Client: The target is a DUF2059 domain-containing protein from a Kiritimatiellaceae bacterium: MIGWVLIGFVVFTVEADVSFDTEKHIQIERLIELSGSAEQFDLIMDRVFLQYRSMMNEVPEDVWPIIKEELNGEMFNELMRSMIPVYAKHYSMEDIQAQIDFYESPAGQRMVKVIPEITDEVTLLSIQWAEKLNKEIQMRIQELGKQEAVAEEQM

The starting binder is a nanobody, numbered sequentially along its chain: QVQLVETGGGLVQAGGSLRLSCAASGRTSGIYVMAWFRQAPGTEREFVALITKYGIADYADSVKGRFVISRDNDKNMAYLQMNSLKSEDTAIYYCGATEINSSDIRYILRNIEYWGQGTQVTVSS

Computed backbone of the complex, before any changes:
Amino acid sequence: MIGWVLIGFVVFTVEADVSFDTEKHIQIERLIELSGSAEQFDLIMDRVFLQYRSMMNEVPEDVWPIIKEELNGEMFNELMRSMIPVYAKHYSMEDIQAQIDFYESPAGQRMVKVIPEITDEVTLLSIQWAEKLNKEIQMRIQELGKQEAVAEEQM
Amino acid sequence: QVQLVETGGGLVQAGGSLRLSCAASGRTSGIYVMAWFRQAPGTEREFVALITKYGIADYADSVKGRFVISRDNDKNMAYLQMNSLKSEDTAIYYCGATEINSSDIRYILRNIEYWGQGTQVTVSS
């Protein structure tokens, strides 16, 4: 019992008190909602399921939407539940509020709206870059193998 | 749009346990917070426990360490396990729920959108 106001026969209860840690965690949950994380997770799951469907032709097509529905929501909630303490450990409430303020701003809203398109375009560029990197690595491995072979022969 | 039904209330001796259940039906996919409140005769309804869809839970000081809230999103259920019950826990227990998502938890709790009819818990000595 923290505070009492006695005015004649007036009795009032303190409104629900929520711990400081819970306030911070609720703010992080709001940040997760504003950032569009649930929508991006859903897109990732769609891509994973397309890969599994292509590898498992024997599974009836009508099974995949059922499995997706059963996994998608709760798997995302589990991931977020594990991430909330990580954010709480590294960010202050002021840091979290500043991020919330950004996502609520017009610029933040525009960013969230275009993230799927940016993600798709960057993914394609990343694939092209990974192919280039793989070729460069293979060339360097071959060149080092030739250098070692030449050195052995000259011994 | 959302209906809430509490079950599991009853008479129990001090030191005993009860488990309350809250079943949500209707358009439940948007529910962010499920919460338990209680009201004893002559008092205002008071907060007992809350749980978010991500599983973050908190409790009133008077029940912390004795009560455990949990939630099954697939079944649209919330549960309140009440242990080490005291006569002071005697009240009507209400399940509440809201779709409101906000950085201000006090705003969320003051604006619970959906209420059950309540279930009586009586703790005898």

Where do they meet?

Consultant: On a mostly helical surface, around the target's Glu23, Ile26, Glu29, Arg30 and Glu33, mainly through the binder's CDR2 and CDR3. Every structure and outcome here is a prediction, not a measurement. Edited residues are always the binder's, and their contact partners the target's. Each variant is built on and compared with the incumbent, the best design so far.

Client: Take Y54L/S102R/R110I. In CDR2, Tyr54 packs against Glu29, Phe76, Asn77 and Met80 and hydrogen-bonds to Glu33 and Arg81. In CDR3, Ser102 grazes Ile26 and Arg30, while Arg110 has no lasting partner. Is this bad news for predicted binding?

Consultant: Yes, very bad: no reliable pose emerges. Leucine may fill the ring's space poorly, or Arg102 may repel the target's Arg30.

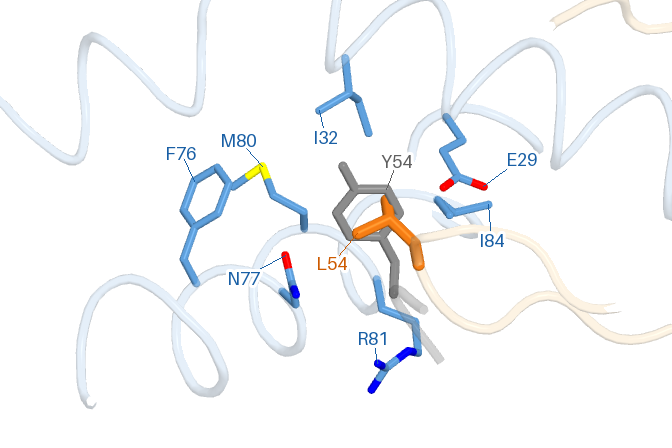
Y54L near the target's Glu29, Phe76 and Met80, with the old side chain gray, the new one orange and target residues blue. The close-ups each come from a single predicted structure, whose polar contacts are dashed; the text counts only contacts that most of the models share.

Client: Next is L50Y/K53H, in CDR2. Leu50 has no steady contact, and Lys53 forms a salt bridge with Glu33. Gain, loss or wash?

Consultant: A large predicted loss, without a credible pose. Histidine is shorter and mostly uncharged, so it probably gives up the bridge; tyrosine may also crowd the interface.

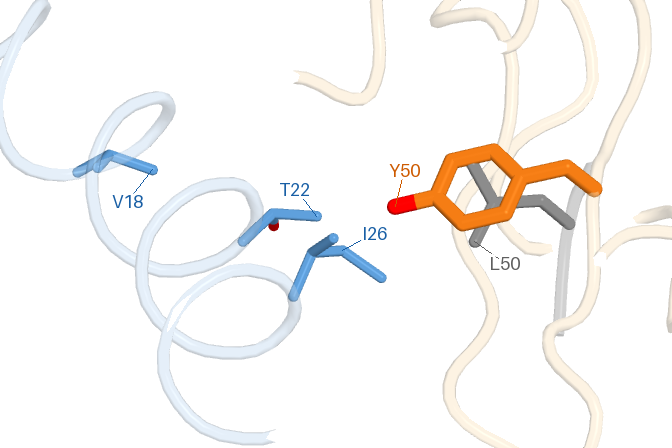
L50Y beside the target's Val18, Thr22 and Ile26.

Client: Does Y54F/S103R strengthen or weaken the complex? Tyr54 sits as before, and CDR3's Ser103 rests against Gln27 and Arg30.

Consultant: It strengthens it in the prediction and becomes the incumbent. Phe54 loses the hydrogen bond to Glu33 but keeps its packing and adds Ile84. Arg103 reaches the target's Ile100 and forms salt bridges with its Asp101 and Glu104. That charge pairing plausibly helps, though neither edit is isolated.

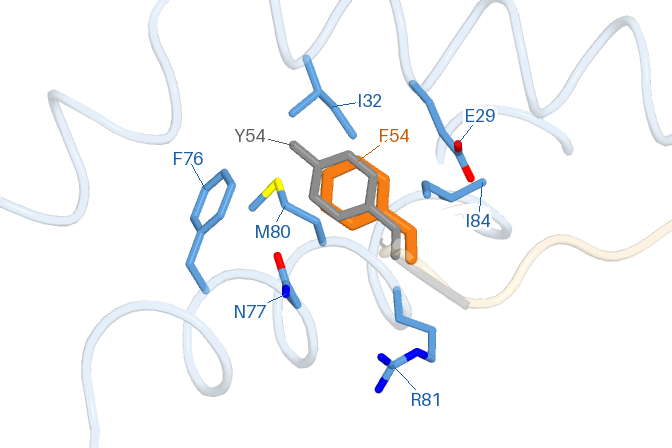
Y54F among the target's Glu29, Phe76, Met80 and Ile84.

Client: Does I108V/L109I make it bind better? In CDR3, Ile108 brushes Ile26 and Leu109 lies against Val14.

Consultant: No, predicted binding is far worse, with no dependable pose. Such sparse contacts don't explain it; perhaps these side chains shape the loop.

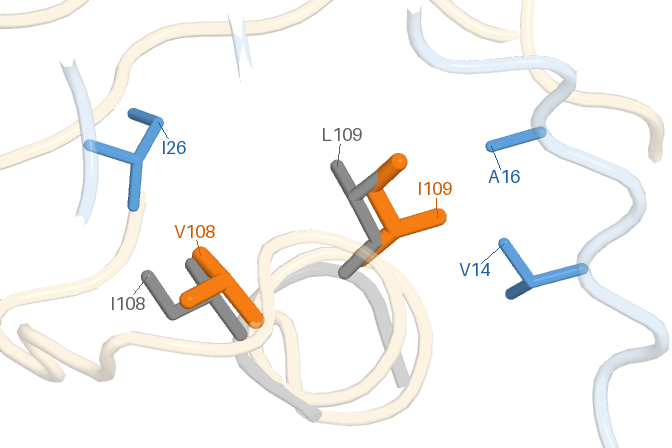
I108V/L109I overlaid on the earlier pose, near the target's Val14, Ala16 and Ile26.

Client: What would you expect from F54Y/I56V? Phe54 occupies the patch around Met80, and Ile56, also in CDR2, touches His25 and Glu29.

Consultant: Roughly unchanged binding, so the incumbent stays. Tyr54 regains the Glu33 hydrogen bond, and Val56 adds Thr22. The hydroxyl seems to matter little in this pose, which hints that Arg103 drove the earlier gain.

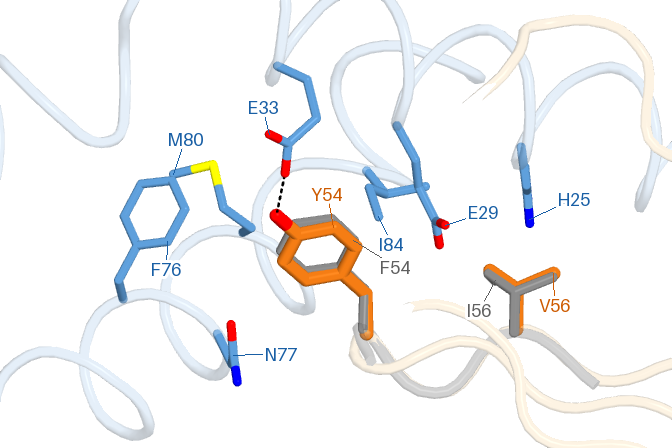
F54Y/I56V with the target's His25, Glu29, Glu33 and Met80.

Client: Consider Y32L/I105G/R106L. CDR1's Tyr32 packs against and hydrogen-bonds to Glu29. In CDR3, Ile105 contacts Val18 and Ile26, and Arg106 pairs with Glu23. Is this bad news?

Consultant: No, it's good news for predicted binding, and all three edits carry forward. The pose shifts. Leu32 packs against Glu29 and Arg30, Gly105 makes a backbone hydrogen bond to Gln27, and Leu106 meets Met93. The binder's Leu50 and Thr52 now reach Ile26, while its Phe54 leaves Phe76, Asn77 and Ile84. Glycine may let the loop settle differently, with the leucines supplying nonpolar contact, but the credit is shared.

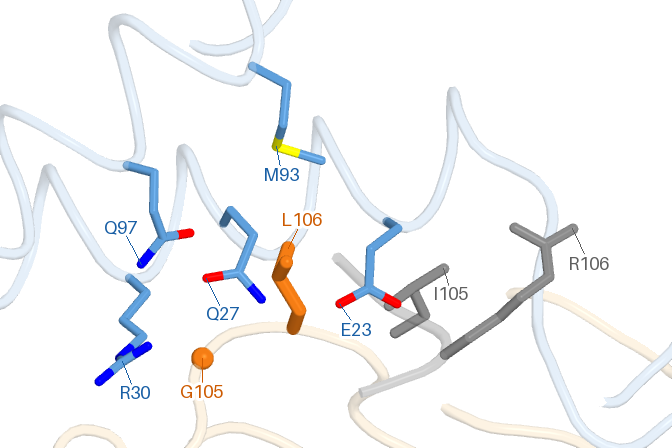
I105G/R106L with the old binder overlaid on the new pose, near the target's Glu23, Gln27 and Met93.

Client: A quick check on I56F/D104N: Ile56 now touches His25 and Ile84, and CDR3's Asp104 has no regular partner. Gain, loss or wash?

Consultant: A predicted wash, so neither is kept. Phe56 trades Ile84 for Thr22, Asn104 stays unengaged, and a few neighbouring CDR2 contacts slip. Position 56 apparently has room for a ring without profiting from it.

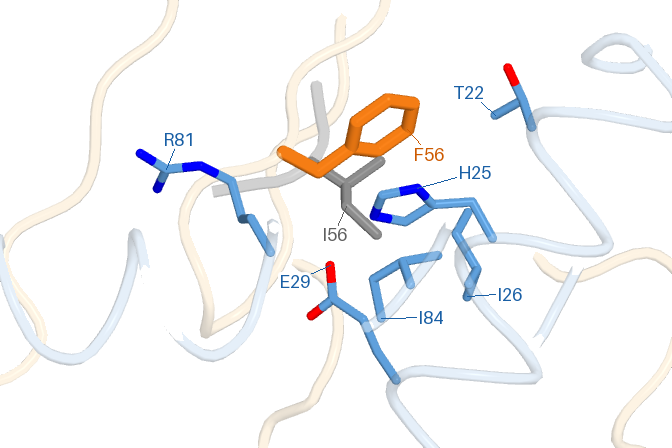
I56F near the target's Thr22, His25 and Ile84.

Client: In K53P/F54Y/G105S, Lys53 bridges to Glu33, Phe54 packs against Glu29, Ile32, Glu33 and Met80, and Gly105 bonds to Gln27. Stronger or weaker?

Consultant: Much weaker in the prediction, with no convincing pose. Proline removes both the charge and the backbone NH, and Lys53's backbone had been bonding to Glu29. That is my main suspect, although the other edits could contribute.

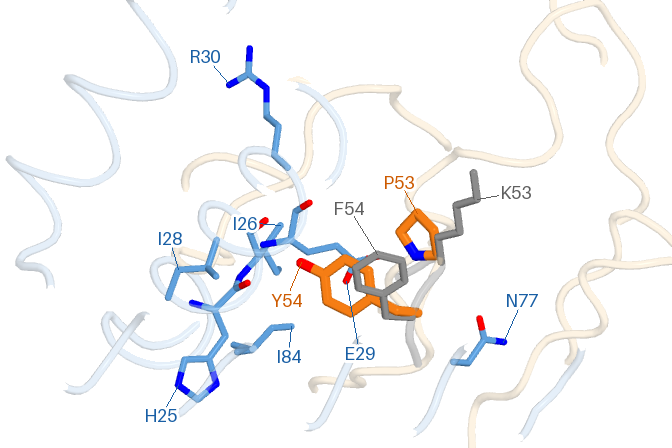
K53P/F54Y overlaid on the earlier pose, near the target's Glu29, Arg30 and Asn77.

Client: Does K53H/G55D/S102Q improve binding? Lys53 holds Glu29 and Glu33, nearby Gly55 skims Arg81, and Ser102 has a backbone hydrogen bond to Arg30.

Consultant: No, it is predicted to bind far worse. Asp55 gains a salt bridge with Arg81, but His53 and Gln102 hardly reach their partners, and CDR3 loses its backbone bonds to Glu23. The new charge pair seemingly cannot repay those losses.

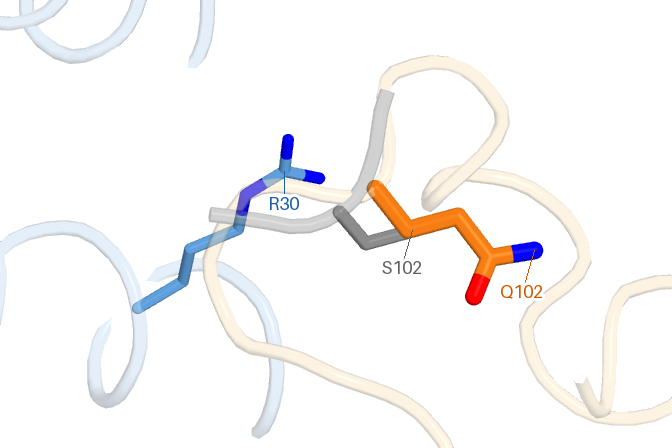
S102Q beside the target's Arg30.

Client: What would you expect from F54M/G105L/Y107N? Phe54 lies between Glu29 and Met80, while the backbones of Gly105 and CDR3's Tyr107 bond to Gln27 and Glu23 respectively.

Consultant: Weaker binding, likely. Yet the backbone bonds survive, Met54 adds Phe76, and Leu105 adds Arg30 and the target's Ile100. The contacts don't explain the decline; losing rigid aromatic rings or glycine's flexibility might.

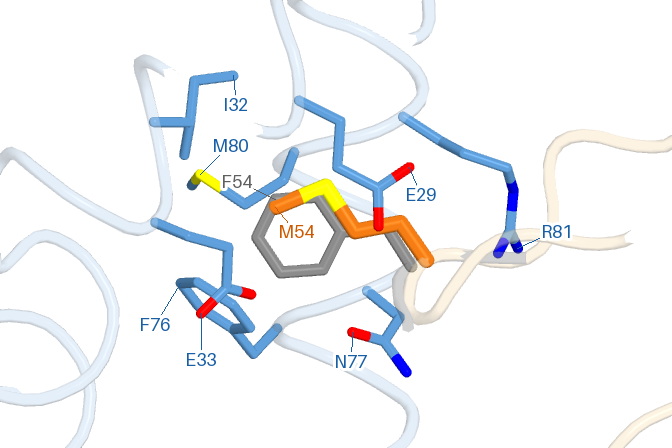
F54M among the target's Glu29, Ile32, Phe76 and Met80.

Client: With G105T/R110M, Gly105 bonds to Gln27, and Arg110 now has a salt bridge with Asp17. Is this bad news?

Consultant: Yes, predicted binding falls sharply and no trustworthy pose remains. Methionine cannot pair with aspartate, and branched threonine may restrict the loop. Either could be responsible.

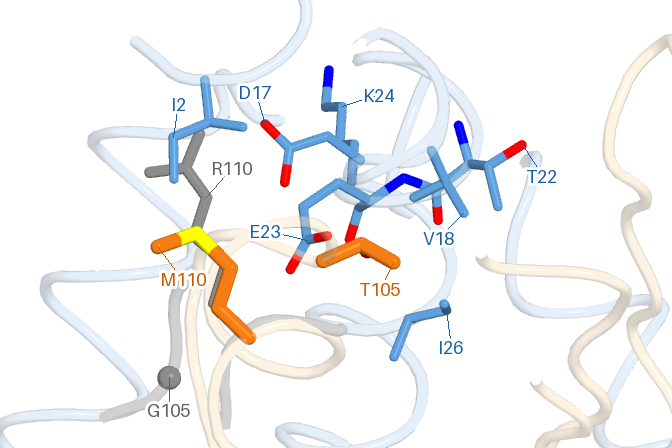
G105T/R110M overlaid on the earlier pose, near the target's Asp17, Glu23 and Ile26.

Client: In I56Q/Y107M, Ile56 contacts His25 and Ile84, and Tyr107 holds Glu23 through its backbone. Gain, loss or wash?

Consultant: A wash in the prediction, and the incumbent stands. Gln56 hydrogen-bonds to Glu29 and the His25 backbone, but the binder's Thr52 and Asp58 lose some packing, perhaps offsetting that. Met107 keeps the backbone bond, which needs no particular side chain.

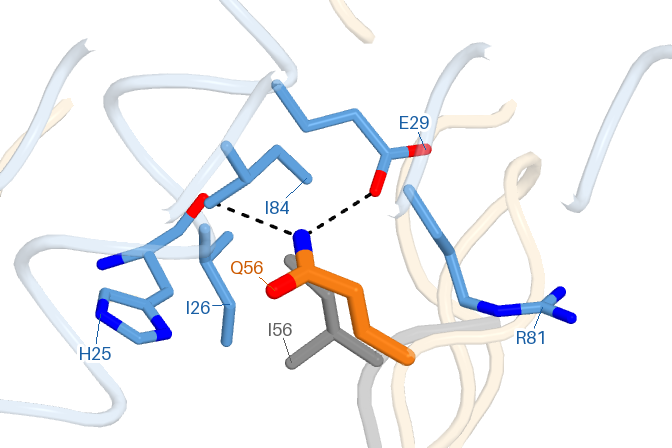
I56Q near the target's His25, Glu29 and Ile84.

Client: Does I100V/Y107W strengthen or weaken the complex? The binder's Ile100, in CDR3, packs against Glu33 and Leu34 and bonds by its backbone to Arg30. Tyr107 bonds to Glu23.

Consultant: The modelled complex is stronger, making this the incumbent. Val100 keeps the same contacts, while Trp107 retains the backbone bond and spreads over Asp17, Phe20 and Glu23. The binder's Ile56 also picks up Ile26. Tryptophan's broad ring is the likelier cause, though it is not tried alone.

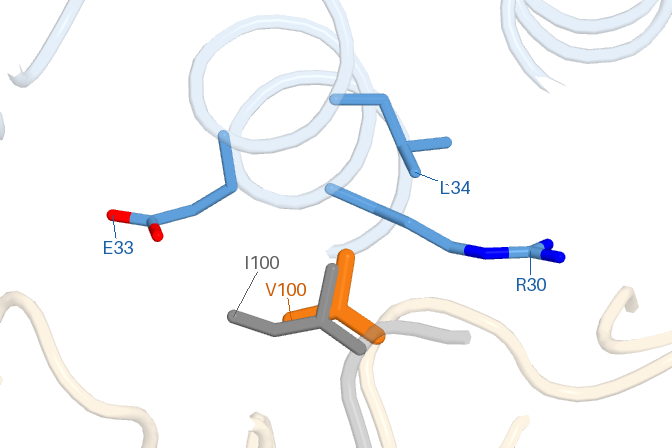
I100V beside the target's Arg30, Glu33 and Leu34.

Client: Does L32Q/I56D bind better? Leu32 rests on Glu29 and Arg30, and Ile56 on His25, Ile26 and Ile84.

Consultant: No, predicted binding is far poorer, with no settled pose. Since neutral glutamine is tolerated at 56, I suspect aspartate's charge, close to the target's Glu29 and nonpolar residues. Gln32 may also weaken the packing.

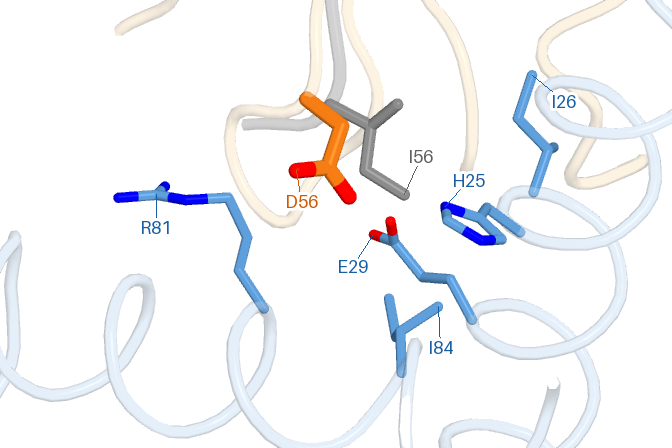
I56D overlaid on the earlier pose, near the target's Ile26, Glu29 and Ile84.

Client: What would you expect from D58Y/W107Y? CDR2's Asp58 touches Val18 and Thr22, and Trp107 covers Asp17, Phe20 and Glu23.

Consultant: Expect much weaker binding. Tyr58 retains only Thr22, Tyr107 just grazes Glu23 and Gln27, and the binder's Thr52 and Ile56 lose packing. Earlier incumbents carry Tyr107, so the reversion alone seems insufficient; bulk at 58 may push CDR2 away.

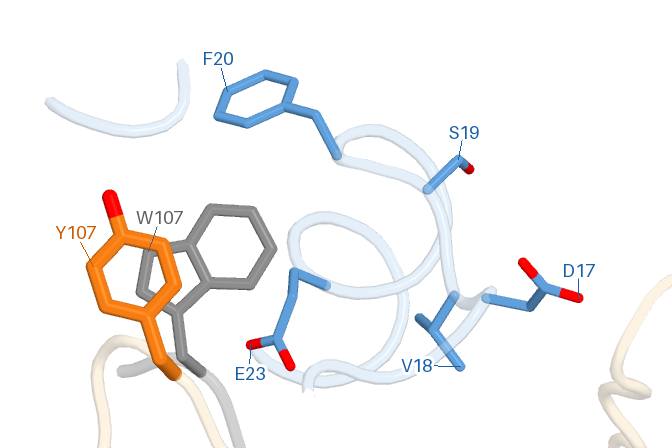
W107Y near the target's Asp17, Phe20 and Glu23.

Client: Take L32I/F54Y/G55P. Leu32 packs against Glu29 and Arg30, Phe54 lies against Ile32 and Met80 with backbone bonds to Glu29 and Arg81, and Gly55 skims Arg81. Is this bad news?

Consultant: Yes, a large predicted drop, without a reliable pose. Proline may distort the CDR2 turn. Tyrosine at 54, tolerated before the pose shift, might also fit less well now.

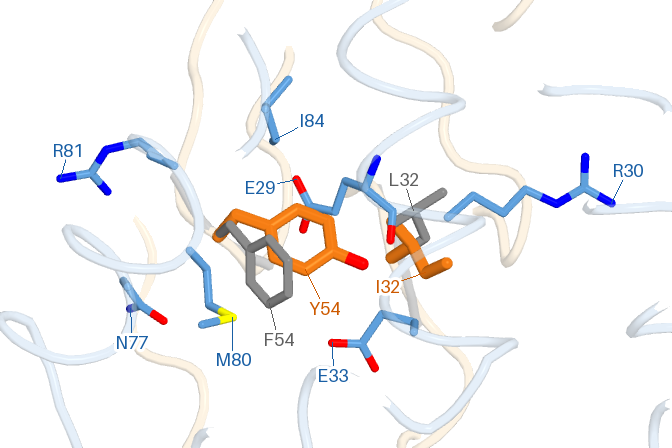
L32I/F54Y overlaid on the earlier pose, near the target's Glu29, Arg30 and Met80.

Client: Which design is best overall?

Consultant: The one carrying Y32L/Y54F/I100V/S103R/I105G/R106L/Y107W. It is predicted to bind far better than the start, with moderate confidence in the interface. Its sequence is: QVQLVETGGGLVQAGGSLRLSCAASGRTSGILVMAWFRQAPGTEREFVALITKFGIADYADSVKGRFVISRDNDKNMAYLQMNSLKSEDTAIYYCGATEVNSRDGLWILRNIEYWGQGTQVTVSS

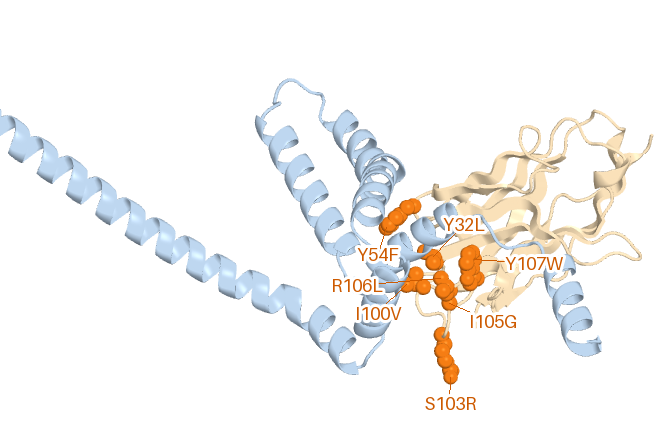
The final complex, with the target pale blue, the binder pale orange and side chains that differ from the start as orange spheres.

Client: So what does this target want from a binder?

Consultant: The predictions favor nonpolar packing framed by charge pairs: Phe54 against the target's Ile32 and Met80, Leu32 against its Glu29 and Arg30, Leu106 against its Met93, and Trp107 over its Phe20. Lys53 and Arg110 supply positive charges for the target's Glu33 and Asp17. Arg103 arrives with a gain, but its salt bridges are absent from the final interface.

They also favor a CDR3 backbone that can hydrogen-bond to the target's Glu23, Gln27 and Arg30, with glycine at 105 and serine at 102. Position 56 accepts varied neutral side chains. Avoid proline in the CDR2 turn, replacing Lys53, negative charge at 56, bulk at 50 or 58, and reshaping 108 and 109. Each warning comes from combined edits, so it remains an inference.